# Pairing a Designed Strand with a Charged Edge: A Study in Substitutions

The target was 6-carboxy-5,6,7,8-tetrahydropterin synthase, a bacterial enzyme. The site chosen on it poses a mixed chemical problem. An exposed strand offers backbone groups that a binder can pair with, but its side chains alternate between greasy leucines and charged glutamates and arginine. Beside it lie a loop with an acidic residue and a small nonpolar patch. A binder must satisfy the backbone, cover the leucines and answer the charges, all at once.

The structures and outcomes described here were computed, not measured; the effects are likely, but remain unverified.

Target sequence: MAAYRVVVEKDYLVFAAGHFITYGDQCEGLHGHNYRARVEVEGELDENSYVFDFVTLKRIMRRLVDEIDHKMLLPLDNPFLELREANGEVEVRYRDRRYVFPRDDVVLLPIPNTTAEMLATYLAGRLKAELAQHGKGNLTALAVEVEESFGQSAWYREPLKP

Starting binder sequence: GKEEEREYELRMGKLVFRARFREEDGEFEPDPELTFKGGVSMEQYREFIEKIERFYRENRDELSEKEREAFERAIRRLR

The binder, a 79-residue miniprotein, laid its third strand along target residues 81 to 87. The backbones of binder L34, F36 and G38 hydrogen-bonded with the backbones of target E85, L83 and L81. In the loop that follows, G39 and V40 paired in the same way with target N78 and L76. Among the side chains, E33 formed a salt bridge with target R84, while M42 and Y45 on the first helix covered target L76 and its neighbors. This was the first working design; each variant below was compared with the working design of its moment.

## 1. T to I at position 35

This substitution on strand 3 scored below the working design, which was kept. T35 had packed against target R84, and I35 still did; neighboring L34 even gained packing on target E85. The contacts therefore do not explain the loss. One possible reason is that isoleucine placed a purely greasy side chain beside a charged arginine, where threonine had offered a polar hydroxyl.

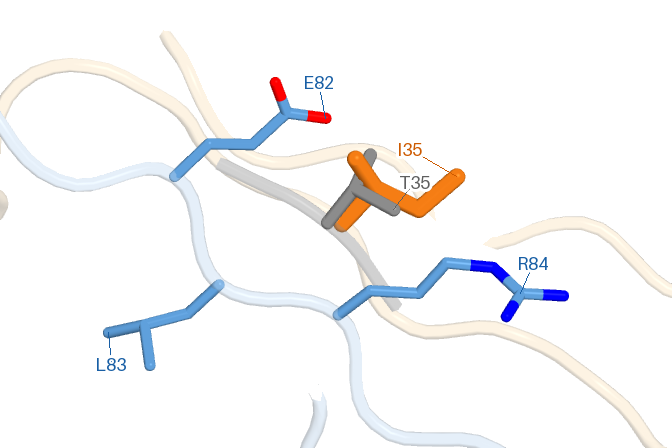
Close-up of T to I at position 35, with the old side chain in gray, the new one in orange and target residues E82, L83 and R84 in blue. Throughout, dashed lines are the polar contacts of just the one model drawn; the discussion ignores those that don't recur across predictions.

## 2. K to F at position 37 and G to N at position 39

Together these substitutions came out far behind in the prediction, and the working design stood. K37, near the end of strand 3, had packed on target E82; G39, in the following loop, had paired its backbone with target N78. The model gave no reliable placement for the variant, so its new contacts are unknown. Phenylalanine removed a positive charge near an acidic residue, which may have hurt, but the pair cannot be separated here.

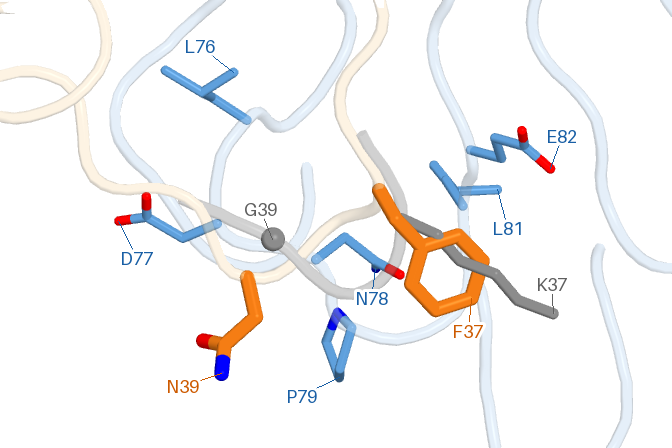
Close-up of K to F at position 37 and G to N at position 39, near target residues N78, L81 and E82.

## 3. Y to I at position 45

This single substitution on helix 1 was a much poorer predicted binder, and it was not carried forward. Y45 had packed on target L76, E85 and L108 and had also hydrogen-bonded to E85. With I45 the model no longer settled on a trustworthy complex. Isoleucine is greasy but has neither an aromatic ring nor a hydroxyl, so it probably could not do both of tyrosine's jobs.

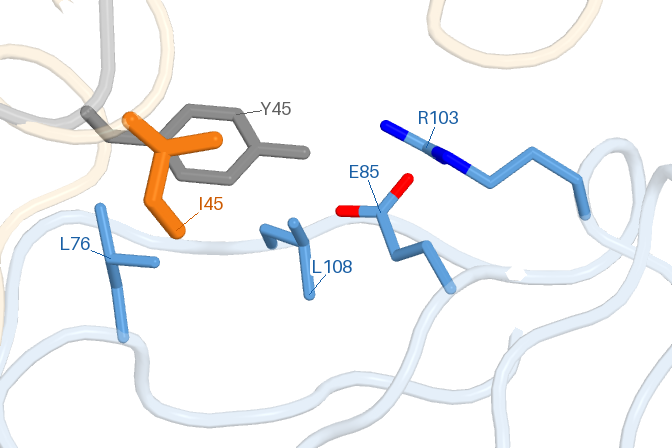
Close-up of Y to I at position 45, laid onto the earlier design's pose, with target residues L76, E85, R103 and L108.

## 4. L to F at position 34 and K to E at position 37

The calculation strongly disfavored this pair, leaving the working design unchanged. On strand 3, L34 had paired its backbone with that of target E85, and K37 had packed on target E82. No dependable pose emerged for the variant. A glutamate at 37 would have set negative charge near negative charge, a likely penalty, though the larger ring at 34 may have contributed as well.

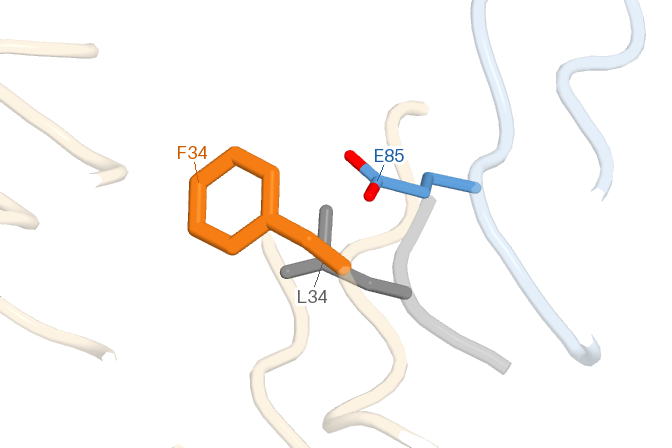
Close-up of L to F at position 34, beside target residue E85.

## 5. F to G at position 36 and S to K at position 41

This variant was predicted to bind far worse, and the working design was retained. F36, on strand 3, had packed on target L76 and L83 while its backbone paired with L83. S41, in the loop before helix 1, had made only slight contact with target L76 and D77. The model could not place the variant with confidence. Glycine has no side chain to cover the leucines, which may be why it fared so badly, but the test did not isolate it from the lysine.

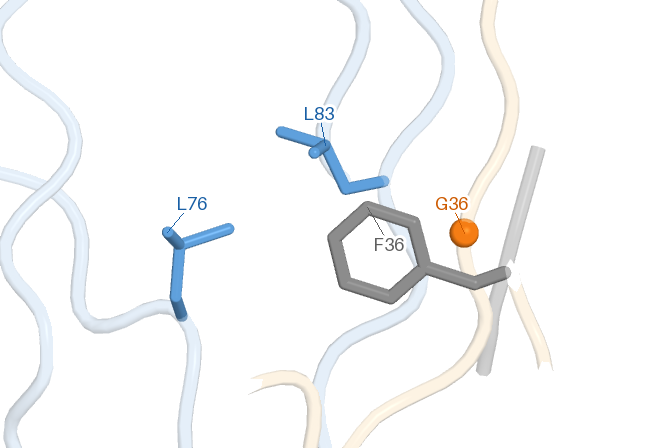
Close-up of F to G at position 36, near target residues L76 and L83.

## 6. G to P at position 38

Alone, this substitution scored far below the working design, which stayed in place. G38 sits where strand 3 gives way to the loop, and its backbone had hydrogen-bonded with that of target L81. The predicted complex lost its definition once proline was there. Proline lacks the backbone N–H of other residues and is more rigid, so it was probably a poor fit at a position that works through its backbone.

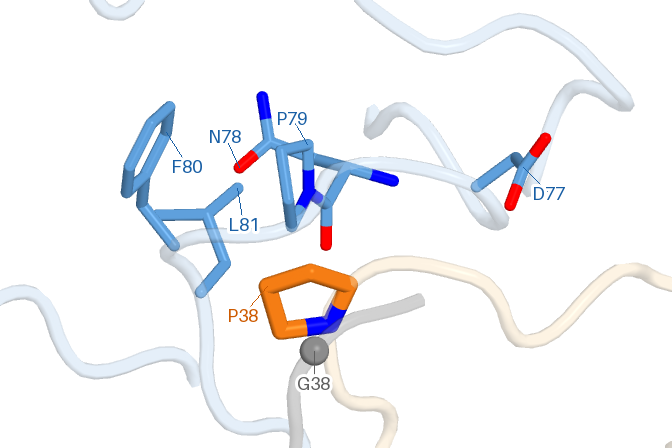
Close-up of G to P at position 38, laid onto the earlier design's pose, with target residues N78, P79 and L81.

## 7. G to P at position 38 and L to H at position 78

The result was again a far poorer predicted binder, and nothing was carried forward. The proline was the same one just described, at the residue paired with target L81. L78, near the end of helix 2, had no steady contact with the target. No confident complex was modelled. Since proline alone had given a loss of the same class, it is a sufficient explanation; the histidine's own effect remains unknown.

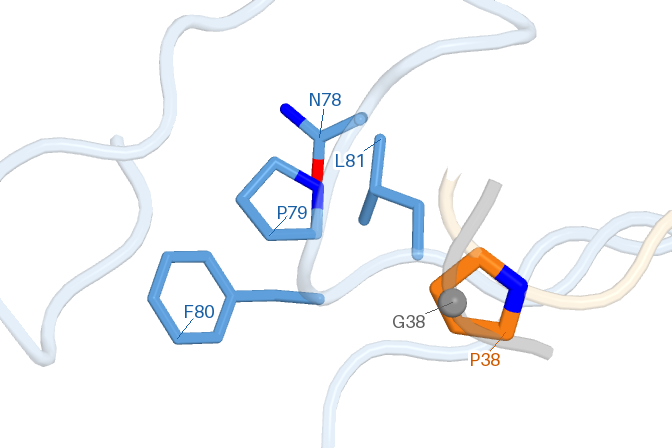
Close-up of G to P at position 38, near target residues N78, P79, F80 and L81.

## 8. G to D at position 39 and R to H at position 77

This pair fell far behind in the prediction, so the working design did not change. G39 had paired its loop backbone with target N78, and R77, on helix 2, had only brushed target N87 and G88. The variant's pose was too uncertain to read. Aspartate brought a negative charge close to target D77, a plausible source of repulsion, but the change at 77 was made at the same time.

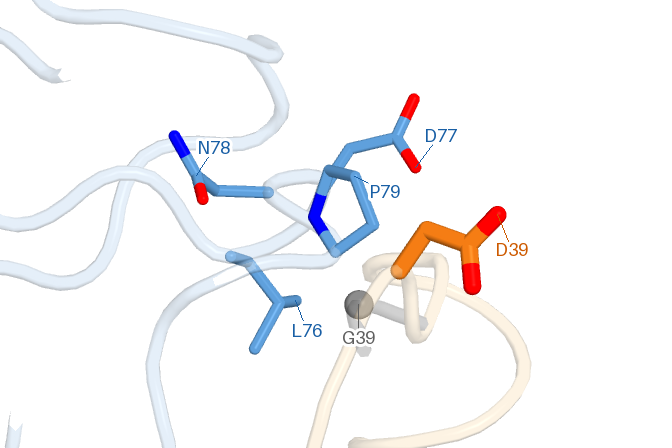
Close-up of G to D at position 39, near target residues L76, D77, N78 and P79.

## 9. P to V at position 32

This substitution came out ahead in the prediction and became the new working design. Residue 32, on strand 3, only grazed target E85, A86 and N87, both before and after. The changes lay around it: R77 now packed on target G88 and L78 on target E85, while D31 gave up its packing on N87 and E33 its packing on R84, though E33 kept its salt bridge. Valine generally suits a strand better than proline, so the gain may have come from the binder's own backbone rather than from a new contact.

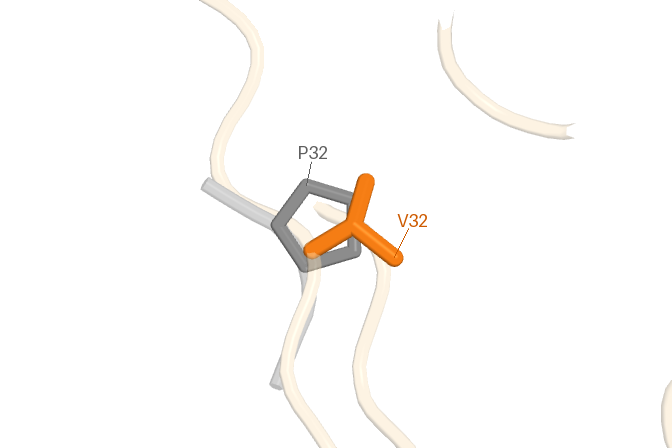
Close-up of P to V at position 32, where no target residue lies close enough to be drawn.

## 10. R to K at position 6 and E to R at position 29

The calculation put this variant level with the working design, and it was not adopted. R6, on strand 1, and E29, at the start of strand 3, had no steady contact with the target, and neither did their replacements. One substitution kept its charge and the other reversed it. The near-identical outcome is what one would expect of residues away from the interface.

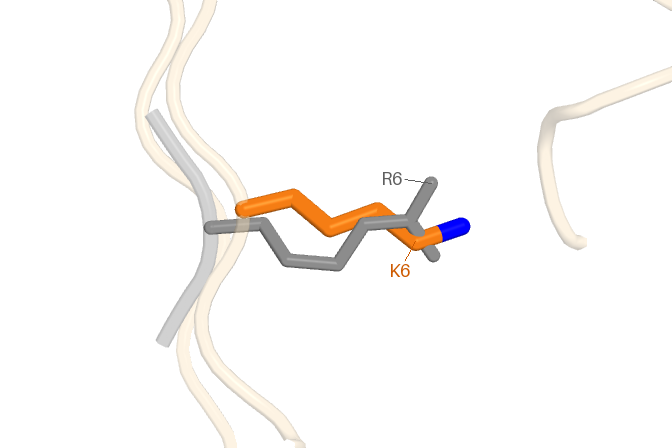
Close-up of R to K at position 6, with no target residue near enough to be drawn.

## 11. T to Q at position 35 and G to K at position 39

Here the predicted binding was far worse, and the working design was kept. T35 had packed on target R84, and G39 had paired its backbone with target N78. No reliable arrangement was found for the variant. Both replacements are much bulkier than the originals, which may have crowded a close-fitting stretch, but the two effects cannot be told apart.

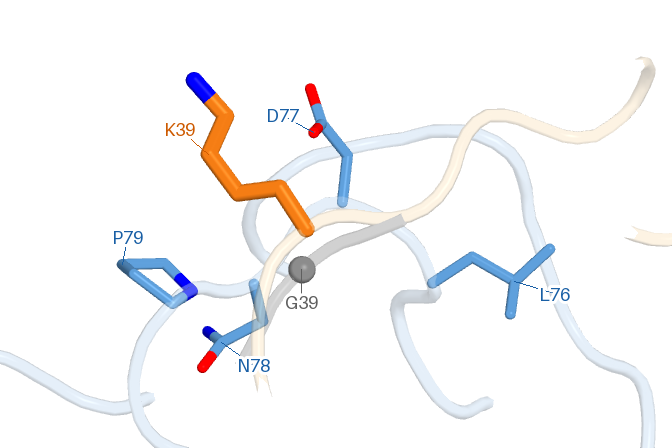
Close-up of G to K at position 39, near target residues L76, D77, N78 and P79.

## 12. E to D at position 33 and F to M at position 71

This pair was favored by the calculation and became the working design. On strand 3, E33 had held a salt bridge with target R84. D33 kept that bridge and also packed on R84 and A86. Residue 71, on helix 2, had no steady target contact in either form. The shorter acid may have sat more snugly against the arginine, but a contribution from methionine within the binder cannot be excluded.

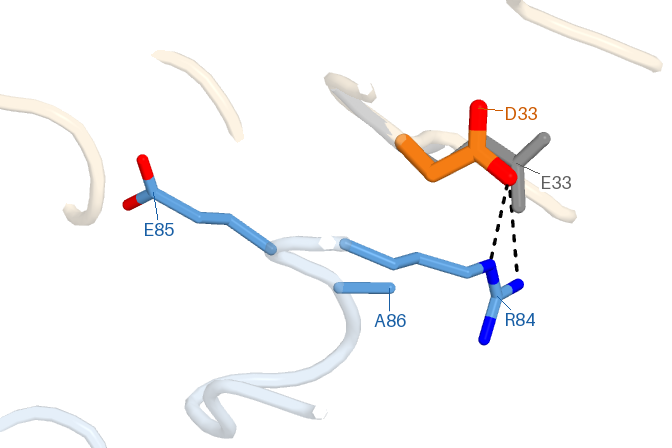
Close-up of E to D at position 33, with target residues R84, E85 and A86.

## 13. K to Y at position 37

The variant was predicted to bind worse than the working design, which therefore stood. K37 had packed on target E82; Y37 did too, and added packing on target L81. More contact, then, did not mean a better prediction. The likeliest cost was the loss of lysine's positive charge beside the acidic E82.

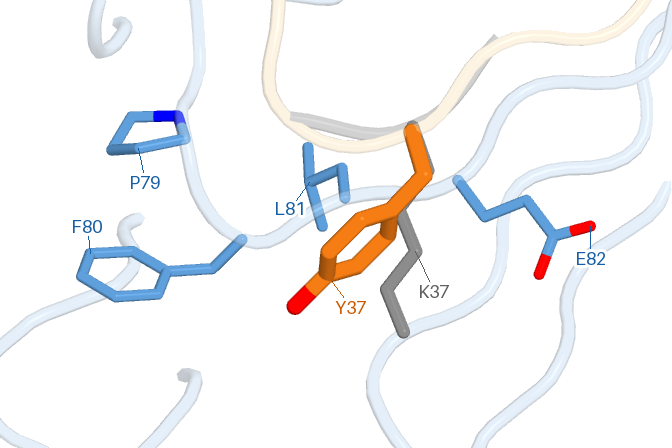
Close-up of K to Y at position 37, near target residues L81 and E82.

## 14. F to I at position 36 and S to K at position 41

This combination scored above the working design and replaced it. I36 kept the backbone pairing with target L83 and the packing on its side chain, but gave up F36's contact with L76. In the loop, K41 packed on target D77 and formed a salt bridge with it, where S41 had made only slight contact. T35 shifted its packing from target R84 to E82, and K37 lost its packing on E82. The new pairing of opposite charges is a reasonable explanation, though isoleucine's share is unknown.

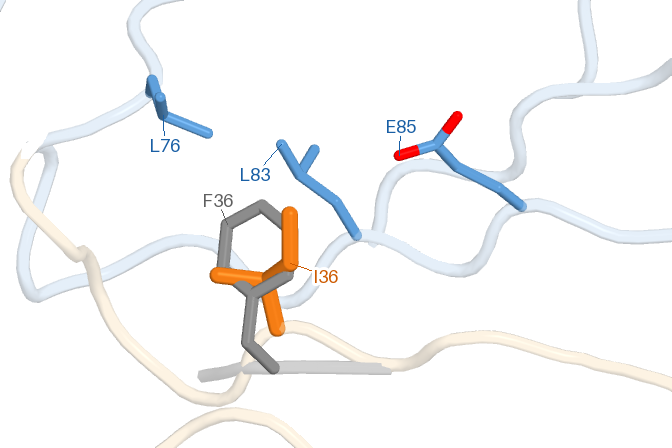
Close-up of F to I at position 36, with target residues L76, L83 and E85.

## 15. E to S at position 29 and D to V at position 31

The two substitutions left the prediction essentially unchanged, and the working design was retained. E29 had no steady target contact, nor did S29. D31, on strand 3, had by now formed a salt bridge with target R84, whereas V31 merely grazed that residue. Losing the bridge cost little, perhaps because D33 also paired with R84 in the working design.

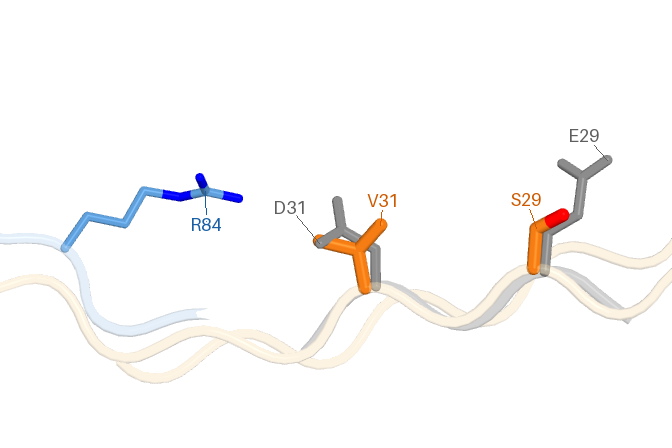
Close-up of E to S at position 29 and D to V at position 31, near target residue R84.

## 16. M to F at position 42 and Y to D at position 45

This helix 1 variant was a far poorer predicted binder and was not carried forward. M42 had packed on target L76 and P110; Y45 had packed on L76 and E85 and hydrogen-bonded to E85. The model offered no firm pose. Aspartate would have put a negative charge near E85 and removed the aromatic ring, a probable handicap, while the effect of phenylalanine at 42 stayed hidden.

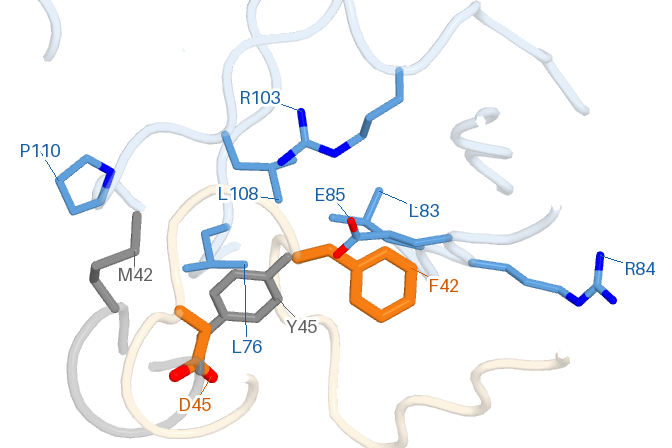
Close-up of M to F at position 42 and Y to D at position 45, laid onto the earlier design's pose, with target residues L76, E85, L108 and P110.

## 17. D to Q at position 33 and G to I at position 38

Together these changes came out far behind the working design, which remained as it was. D33 had held its salt bridge with target R84, and G38 its backbone pairing with target L81. No confident complex was predicted. Glutamine carries no charge to answer the arginine, and isoleucine is far bulkier than glycine; either could have done the damage.

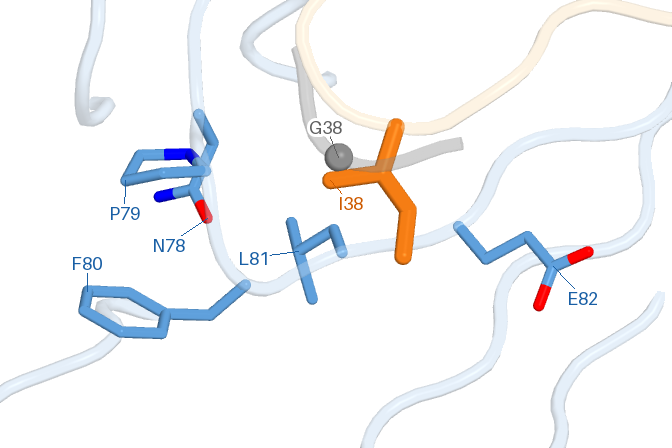
Close-up of G to I at position 38, near target residues N78, L81 and E82.

## The final design

The best design was the one reached with I36 and K41. It differed from the start by P to V at 32, E to D at 33, F to I at 36, S to K at 41 and F to M at 71, and was predicted to bind far better than the starting binder.

Final binder sequence: GKEEEREYELRMGKLVFRARFREEDGEFEPDVDLTIKGGVKMEQYREFIEKIERFYRENRDELSEKEREAMERAIRRLR

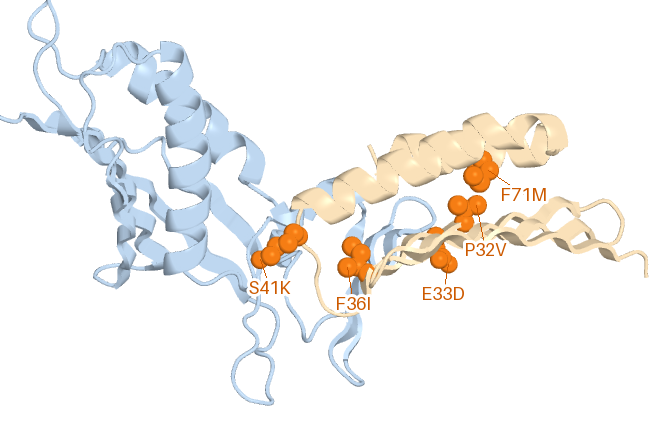
The whole final complex, with the target in pale blue, the binder in pale orange and the side chains that differ from the start shown as orange spheres.

## What this target wants from a binder

The predictions favor a strand that pairs cleanly with the target's edge, using the backbones of positions 34, 36 and 38, followed by a loop that continues the pairing through 39 and 40. Position 38 is best left as glycine: proline failed there on its own. Every replacement of G39 also fared badly, though always alongside another change.

Side chains must then match their surroundings. Position 33 favors an acid facing target R84, with aspartate the form carried into the best design. Position 37 favors lysine near E82; tyrosine alone was worse, and phenylalanine and glutamate failed in company. At 41, lysine can reach D77, and at 36 a greasy side chain should cover L83. Position 45 favors tyrosine, which combines packing on L76 with a hydrogen bond to E85. Threonine at 35 outscored isoleucine, and valine at 32 outscored proline.

What to avoid, on these predictions, is proline at the paired glycine, loss of the tyrosine at 45, and extra greasy contact bought at the price of a useful charge. Positions 6 and 29, away from the interface, appear tolerant.